Q: The target is an archaeal LysR family transcriptional regulator, possibly just one domain of it: MKLKPKFKLWLEMDGKPIIGEGKADLLMEIYETGSLSAAARNLNISYRHAHEMVSELNERCGMEIIATEVGGASGGGTRLTKKGRKLVESYLAMKDGLENWLESQTI

The starting binder is a nanobody, numbered sequentially along its chain: QVQLVESGGGLVQSGDSLRLSCTASGRTSSILTIGWYRQAPGKRRELVADILYGVRTRYADSVKGRFTISRDNTKDTVYLQMNSLKPEDTAVYYCNADDKDEDDPYWGKGTQVTVSS

Structure prediction before any mutation:
Amino acid sequence: MKLKPKFKLWLEMDGKPIIGEGKADLLMEIYETGSLSAAARNLNISYRHAHEMVSELNERCGMEIIATEVGGASGGGTRLTKKGRKLVESYLAMKDGLENWLESQTI
Amino acid sequence: QVQLVESGGGLVQSGDSLRLSCTASGRTSSILTIGWYRQAPGKRRELVADILYGVRTRYADSVKGRFTISRDNTKDTVYLQMNSLKPEDTAVYYCNADDKDEDDPYWGKGTQVTVSS
């Protein structure tokens, strides 16, 4: 029997959870699509749930991680701010580091 | 600091393909996003495509399905494959990189892409 270790990763600020795999996936979909509704569809979650995740993330960070109303004549959309892109990068870099370390381990 | 050098521009006909390259040098580990903007005469510089953390891409709607951005993991080089080129793709294409630590992004000098009818 061969066992493969796994982990769950989330980042906290001031003892509050900020971002785990679910929110990171949502932010990456927003980055790629520019649309909260498209991101929700791609992740198979309701728009209401996605909106709650965004609102919670902005509130807990005390800053805009996700912003709306970026567009011109074609209307607005949803985008990551620079702080949002930094947050996703931090999560992915830590996740990759942990995955690489686990791959070098024997159980 | 990061320096960005573009290459691969030129004159082509409608329907042709071109591949742009951007090589980054210097403190490249601080790069947050890297990609391409373009500016046509009399227009604002607009995002074409970029890569976040080397894994997630985004595209302007006008180029989706025709352009592909990619990265060479063994080099600090990002590519823009431009297929099915149209006259409206004519512009100066700039490599751009956001930095984790700096407020101002880095820009290349640009490479001209001209698509004739």

Where do they meet?

A: On a helical surface of the target, made up of Met28, Tyr31 and Glu32 along with Lys82, Arg85, Lys86, Val88, Glu89, Leu92, Ala93 and Asp96. The binder's CDR2 reaches Tyr31 and the area around Leu92, CDR1 lies against Arg85, Lys86 and Glu89, and CDR3 runs past Lys82 and Lys86. Every structure and outcome here comes from computation, and no affinity is measured. Each round is compared with the working design, the best so far.

Q: The first round changes the binder's arginine 58 to lysine, in CDR2. What happens?

A: It underperforms in silico. Arg58 rests against the target's Tyr31, though it also sits near the like charge of Arg85. With lysine, the binder cannot be placed reliably. Since the charge is kept, arginine's flat guanidinium group may be what suits the aromatic ring.

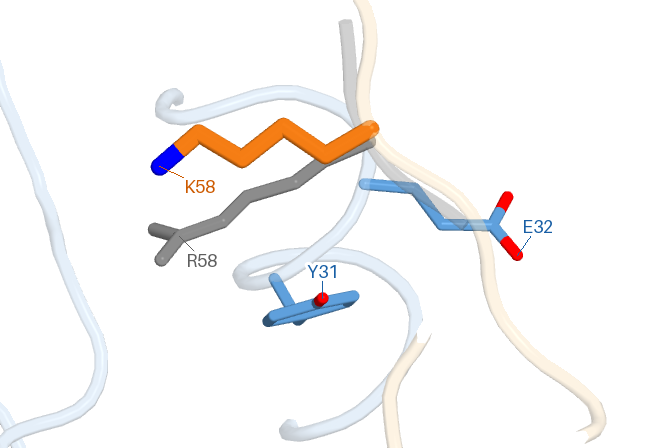
Arginine 58 to lysine beside the target's Tyr31 and Glu32, with the old side chain gray, the new one orange and target residues blue. Dashes in these pictures mark polar contacts in a single prediction; the text counts only contacts that most of the models share.

Q: What about glutamate 102 to serine, in CDR3?

A: The result is level in silico, so Glu102 stays. Either residue hydrogen-bonds to the target's Lys82 through the backbone, which may explain why the side chain matters little. The binder's Asp98 gains a salt bridge to Lys82, with no net benefit.

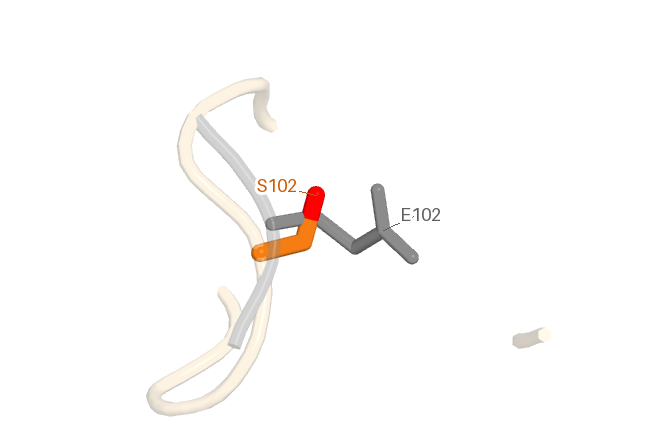
Glutamate 102 to serine, with no target residue near enough to draw.

Q: And leucine 52 to valine, in CDR2?

A: That underperforms by a wide margin in silico. Leu52 nestles against the target's Tyr31, Arg85 and Val88, and the variant has no dependable docking. Valine is also hydrophobic, but it is shorter and probably cannot span those residues.

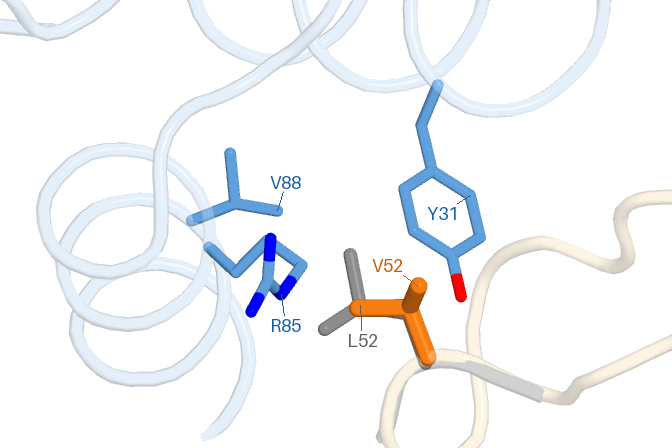
Leucine 52 to valine, overlaid on the earlier pose, with the target's Tyr31, Arg85 and Val88.

Q: How does arginine 58 to asparagine fare?

A: In silico, it underperforms heavily. A neutral amide removes the charge close to the target's Arg85, yet no trustworthy complex emerges. Any relief from repulsion seems to be outweighed by losing arginine's fit against Tyr31.

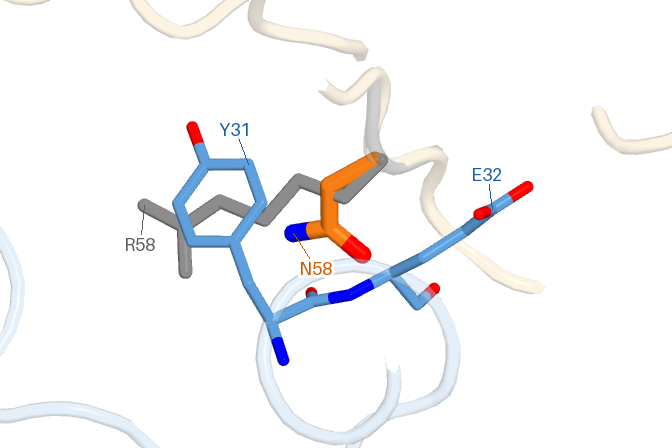
Arginine 58 to asparagine, overlaid on the earlier pose, near the target's Tyr31 and Glu32.

Q: And arginine 58 to valine?

A: Valine also underperforms severely in silico. The binder's placement becomes uncertain, so no new contacts can be read. Hydrophobic character alone does not appear to replace what arginine offers the target's Tyr31.

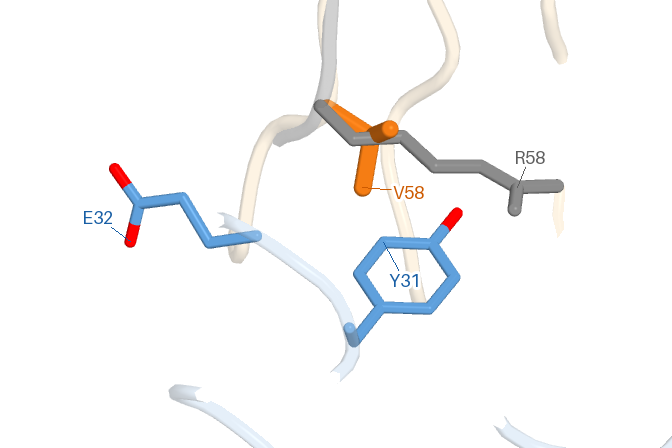
Arginine 58 to valine, superimposed on the earlier pose, with the target's Tyr31 and Glu32.

Q: What does aspartate 98 to glutamate do, in CDR3?

A: It outperforms the starting design in silico and becomes the working design. Asp98 forms a salt bridge with the target's Arg85. Glu98 keeps that bridge and also leans against Lys82. The extra methylene plausibly lets the acid fit these long, basic side chains better.

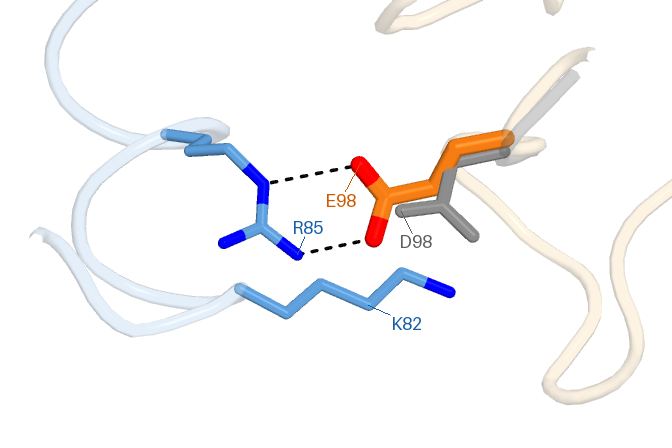
Aspartate 98 to glutamate, with the target's Lys82 and Arg85.

Q: Next door, aspartate 99 to asparagine?

A: Performance in silico is essentially unchanged, and Asp99 stays. The backbone hydrogen bond to the target's Lys82 survives. Asparagine is nearly the same shape, so the negative charge looks dispensable here.

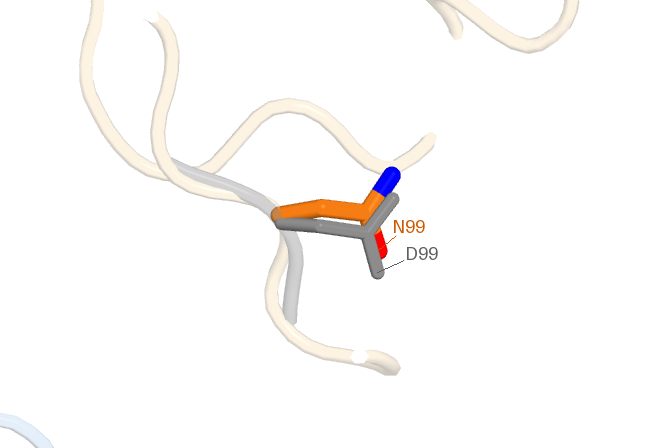
Aspartate 99 to asparagine, with no target residue within drawing range.

Q: How about threonine 57 to serine, in CDR2?

A: The two are about even in silico, so threonine remains. Both only graze the target's Tyr31 and Glu32, and the missing methyl group presumably has little to contribute there.

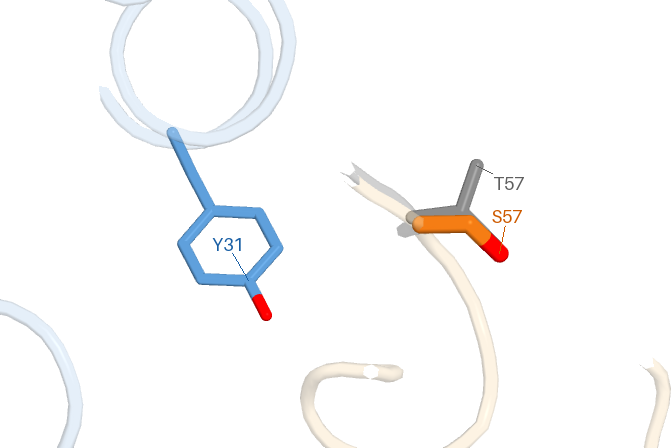
Threonine 57 to serine, near the target's Tyr31.

Q: What follows from threonine 33 to histidine, in CDR1?

A: It underperforms sharply in silico. Thr33 makes only glancing contact with the target's Tyr31 and Arg85, yet histidine leaves no credible binding arrangement. The larger ring may crowd them: a residue with little contact can still have little room.

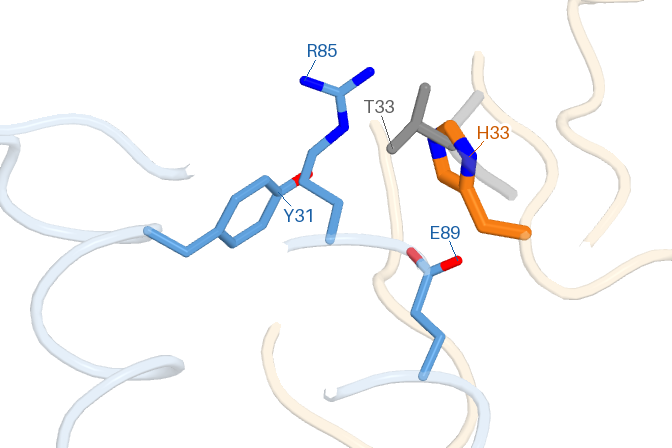
Threonine 33 to histidine, with the target's Tyr31, Arg85 and Glu89.

Q: And glutamate 98 to tyrosine?

A: This replacement greatly underperforms in silico. Glu98 lies along the target's Lys82 and pairs with Arg85, whereas the tyrosine variant cannot be docked with confidence. Lost charge, added bulk or both could be responsible.

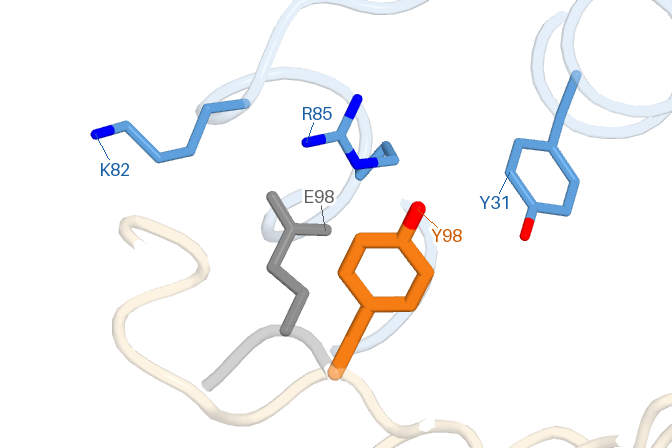
Glutamate 98 to tyrosine, with the target's Tyr31, Lys82 and Arg85.

Q: What about glutamate 98 to valine?

A: In silico it underperforms badly as well. Valine cannot form the salt bridge to the target's Arg85, and the complex is again unresolved. With both a small and a large neutral residue faring poorly, the acid is the likely requirement.

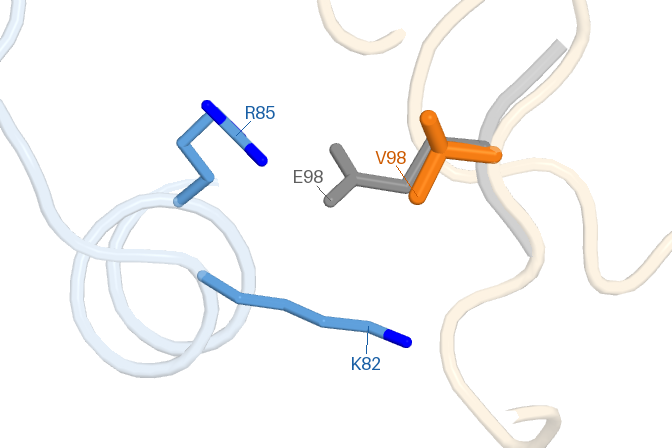
Glutamate 98 to valine, beside the target's Lys82 and Arg85.

Q: How does arginine 58 to lysine do with Glu98 in place?

A: It still underperforms in silico. This time the binder docks, and Lys58 touches the target's Tyr31 just as arginine does. The contacts do not explain the gap, though lysine's narrower tip may cover the ring less well.

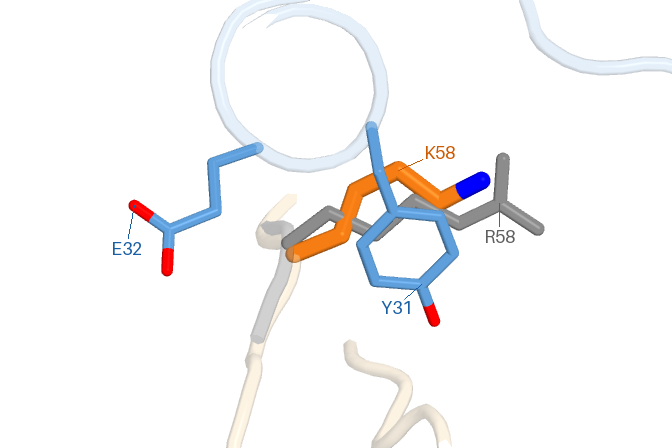
Arginine 58 to lysine, next to the target's Tyr31 and Glu32.

Q: And leucine 52 to valine on this working design?

A: Once more it underperforms by a long way in silico. Without leucine against the target's Tyr31, Arg85 and Val88, the docking is unreliable. The same result in both backgrounds suggests that leucine's reach and shape matter.

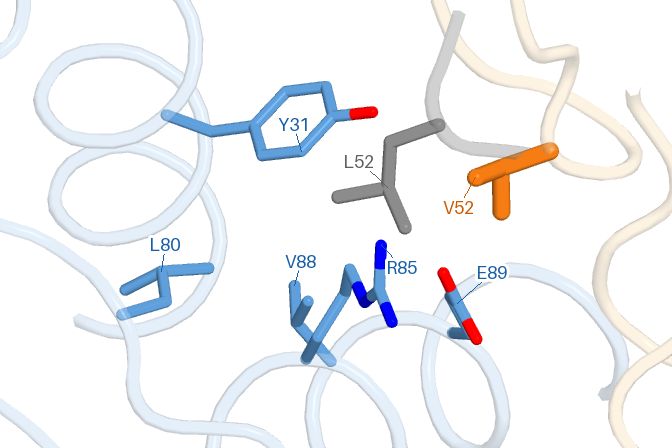
Leucine 52 to valine, among the target's Tyr31, Leu80, Arg85, Val88 and Glu89.

Q: What happens with isoleucine 51 to threonine, in CDR2?

A: It roughly ties in silico, and Ile51 is retained. Either side chain merely brushes the target's Tyr31, so this position probably contributes little directly. The binder's Arg58 picks up contact with Glu32 without shifting the outcome.

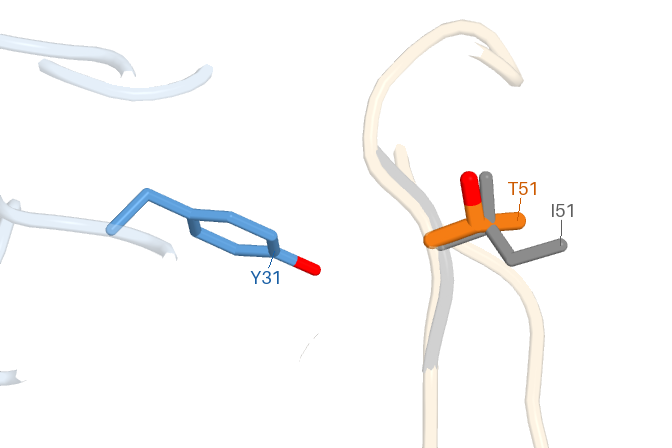
Isoleucine 51 to threonine, near the target's Tyr31.

Q: And arginine 58 to serine?

A: Serine underperforms in silico. It keeps contact with the target's Tyr31 and hydrogen-bonds to that residue's backbone, while the binder's Leu52 gains a backbone hydrogen bond to Tyr31 too. These additions apparently do not make up for arginine's broad side chain, which none of the replacements reproduces.

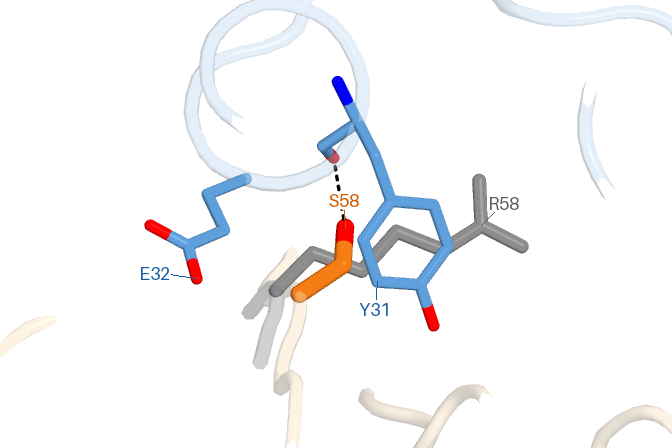
Arginine 58 to serine, with the target's Tyr31 and Glu32.

Q: What does tyrosine 53 to phenylalanine do, in CDR2?

A: The variant underperforms in silico. The ring still lies over the target's Glu89, Leu92 and Ala93, but the hydrogen bond and contact with Asp96 disappear along with the hydroxyl. Elsewhere in the binder, Lys100 stops resting against Glu89 and Leu52 gains a backbone hydrogen bond to Tyr31. The lost link to Asp96 is the simplest explanation.

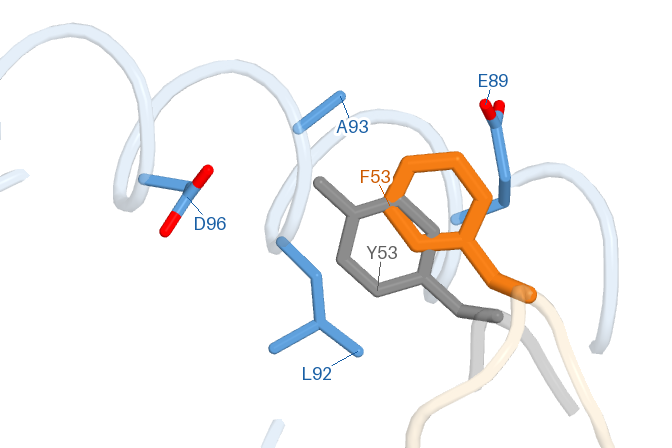
Tyrosine 53 to phenylalanine, with the target's Glu89, Leu92, Ala93 and Asp96.

Q: How about arginine 56 to valine, also in CDR2?

A: It outperforms by a large margin in silico, and Val56 joins Glu98 in the working design. Arg56 touches the target's Met28 and Tyr31 and forms salt bridges with Glu29 and Glu32. Valine gives up the bridges and sits against Met28, Tyr31 and Glu32, while the binder's Arg58 gains a hydrogen bond to Tyr31. Exposed salt bridges often yield little because water competes for the charges, so a compact hydrophobic group may suit this patch better.

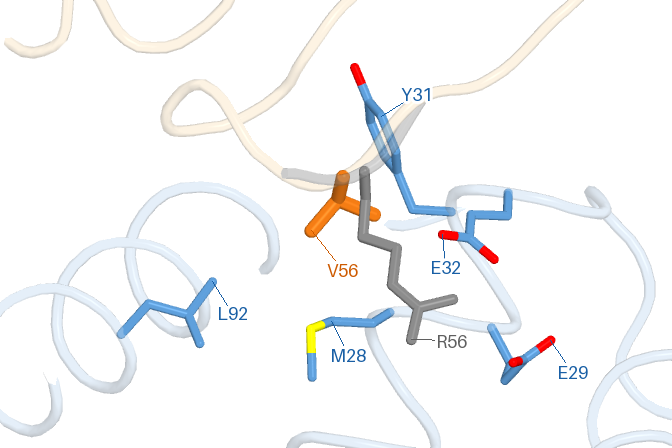
Arginine 56 to valine, with the target's Met28, Glu29, Tyr31, Glu32 and Leu92.

Q: And aspartate 99 to glutamine?

A: That one underperforms in silico. The backbone hydrogen bond to the target's Lys82 persists, and the binder's Asp101 even gains a salt bridge with Lys86, so the contacts leave the drop unexplained. Since asparagine is tolerated, albeit before Val56 arrives, length is a likelier cause than charge.

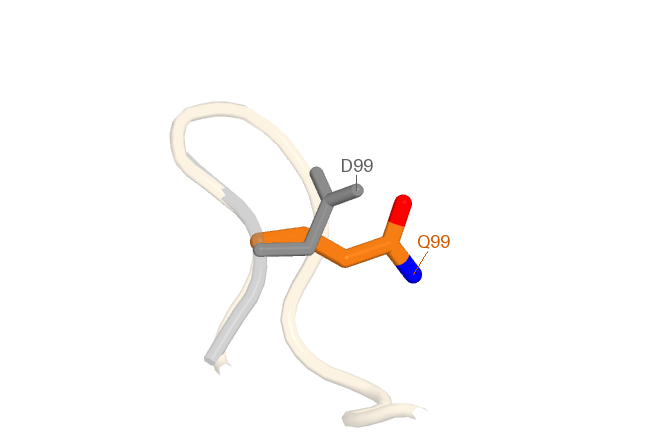
Aspartate 99 to glutamine, with no target residue close enough to show.

Q: What comes of aspartate 50 to leucine, in CDR2?

A: In silico, leucine underperforms drastically. Asp50 hydrogen-bonds to the target's Tyr31, and the variant has no convincing placement. Leucine cannot accept that bond and may leave the tyrosine hydroxyl without a partner.

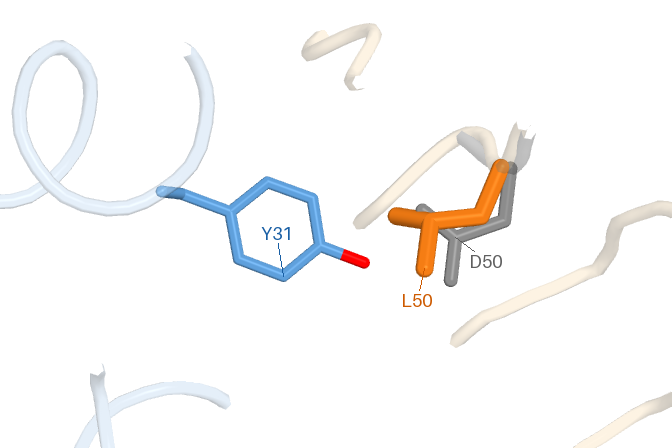
Aspartate 50 to leucine, overlaid on the earlier pose, with the target's Tyr31.

Q: Which design is best overall?

A: The one carrying aspartate 98 to glutamate and arginine 56 to valine. It far outperforms the starting design in silico, and its interface is predicted with confidence.

Its sequence is: QVQLVESGGGLVQSGDSLRLSCTASGRTSSILTIGWYRQAPGKRRELVADILYGVVTRYADSVKGRFTISRDNTKDTVYLQMNSLKPEDTAVYYCNAEDKDEDDPYWGKGTQVTVSS

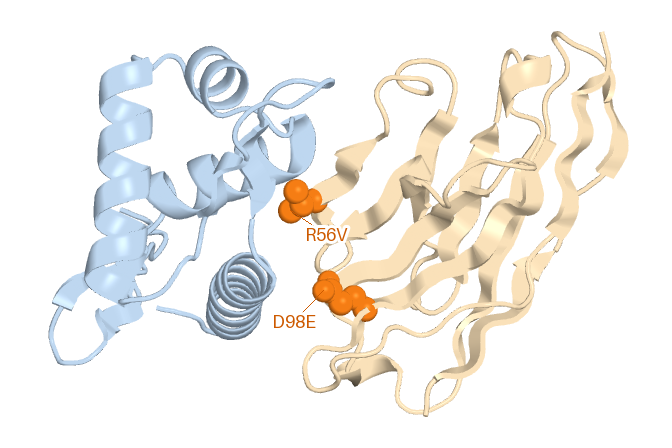
The whole final complex, with the target pale blue, the binder pale orange and the side chains that differ from the start as orange spheres.

Q: So what does this target want from a binder?

A: The predictions favor a close fit around the target's Tyr31. On the binder, that means a hydrogen-bond acceptor at Asp50, the full reach of Leu52 toward Arg85 and Val88, and arginine at position 58. Compact, hydrophobic Val56 is preferred to arginine beside Met28, even at the cost of salt bridges. Tyr53 supplies a ring over Leu92 and Ala93 and a hydroxyl for Asp96.

At the target's basic patch, the predictions favor an acid at binder position 98, with glutamate ahead of aspartate, to pair with Arg85 and lie along Lys82. The binder's Leu32 also rests on this patch and Lys100 pairs with the target's Glu89, though neither is varied. Binder positions 51, 57 and 102 tolerate the small polar residues tried, and position 99 accepts asparagine.

The changes they disfavor are shortening Leu52, replacing Arg58, removing the acid at 50 or 98, dropping the hydroxyl of Tyr53, and putting larger residues such as histidine at 33 or glutamine at 99.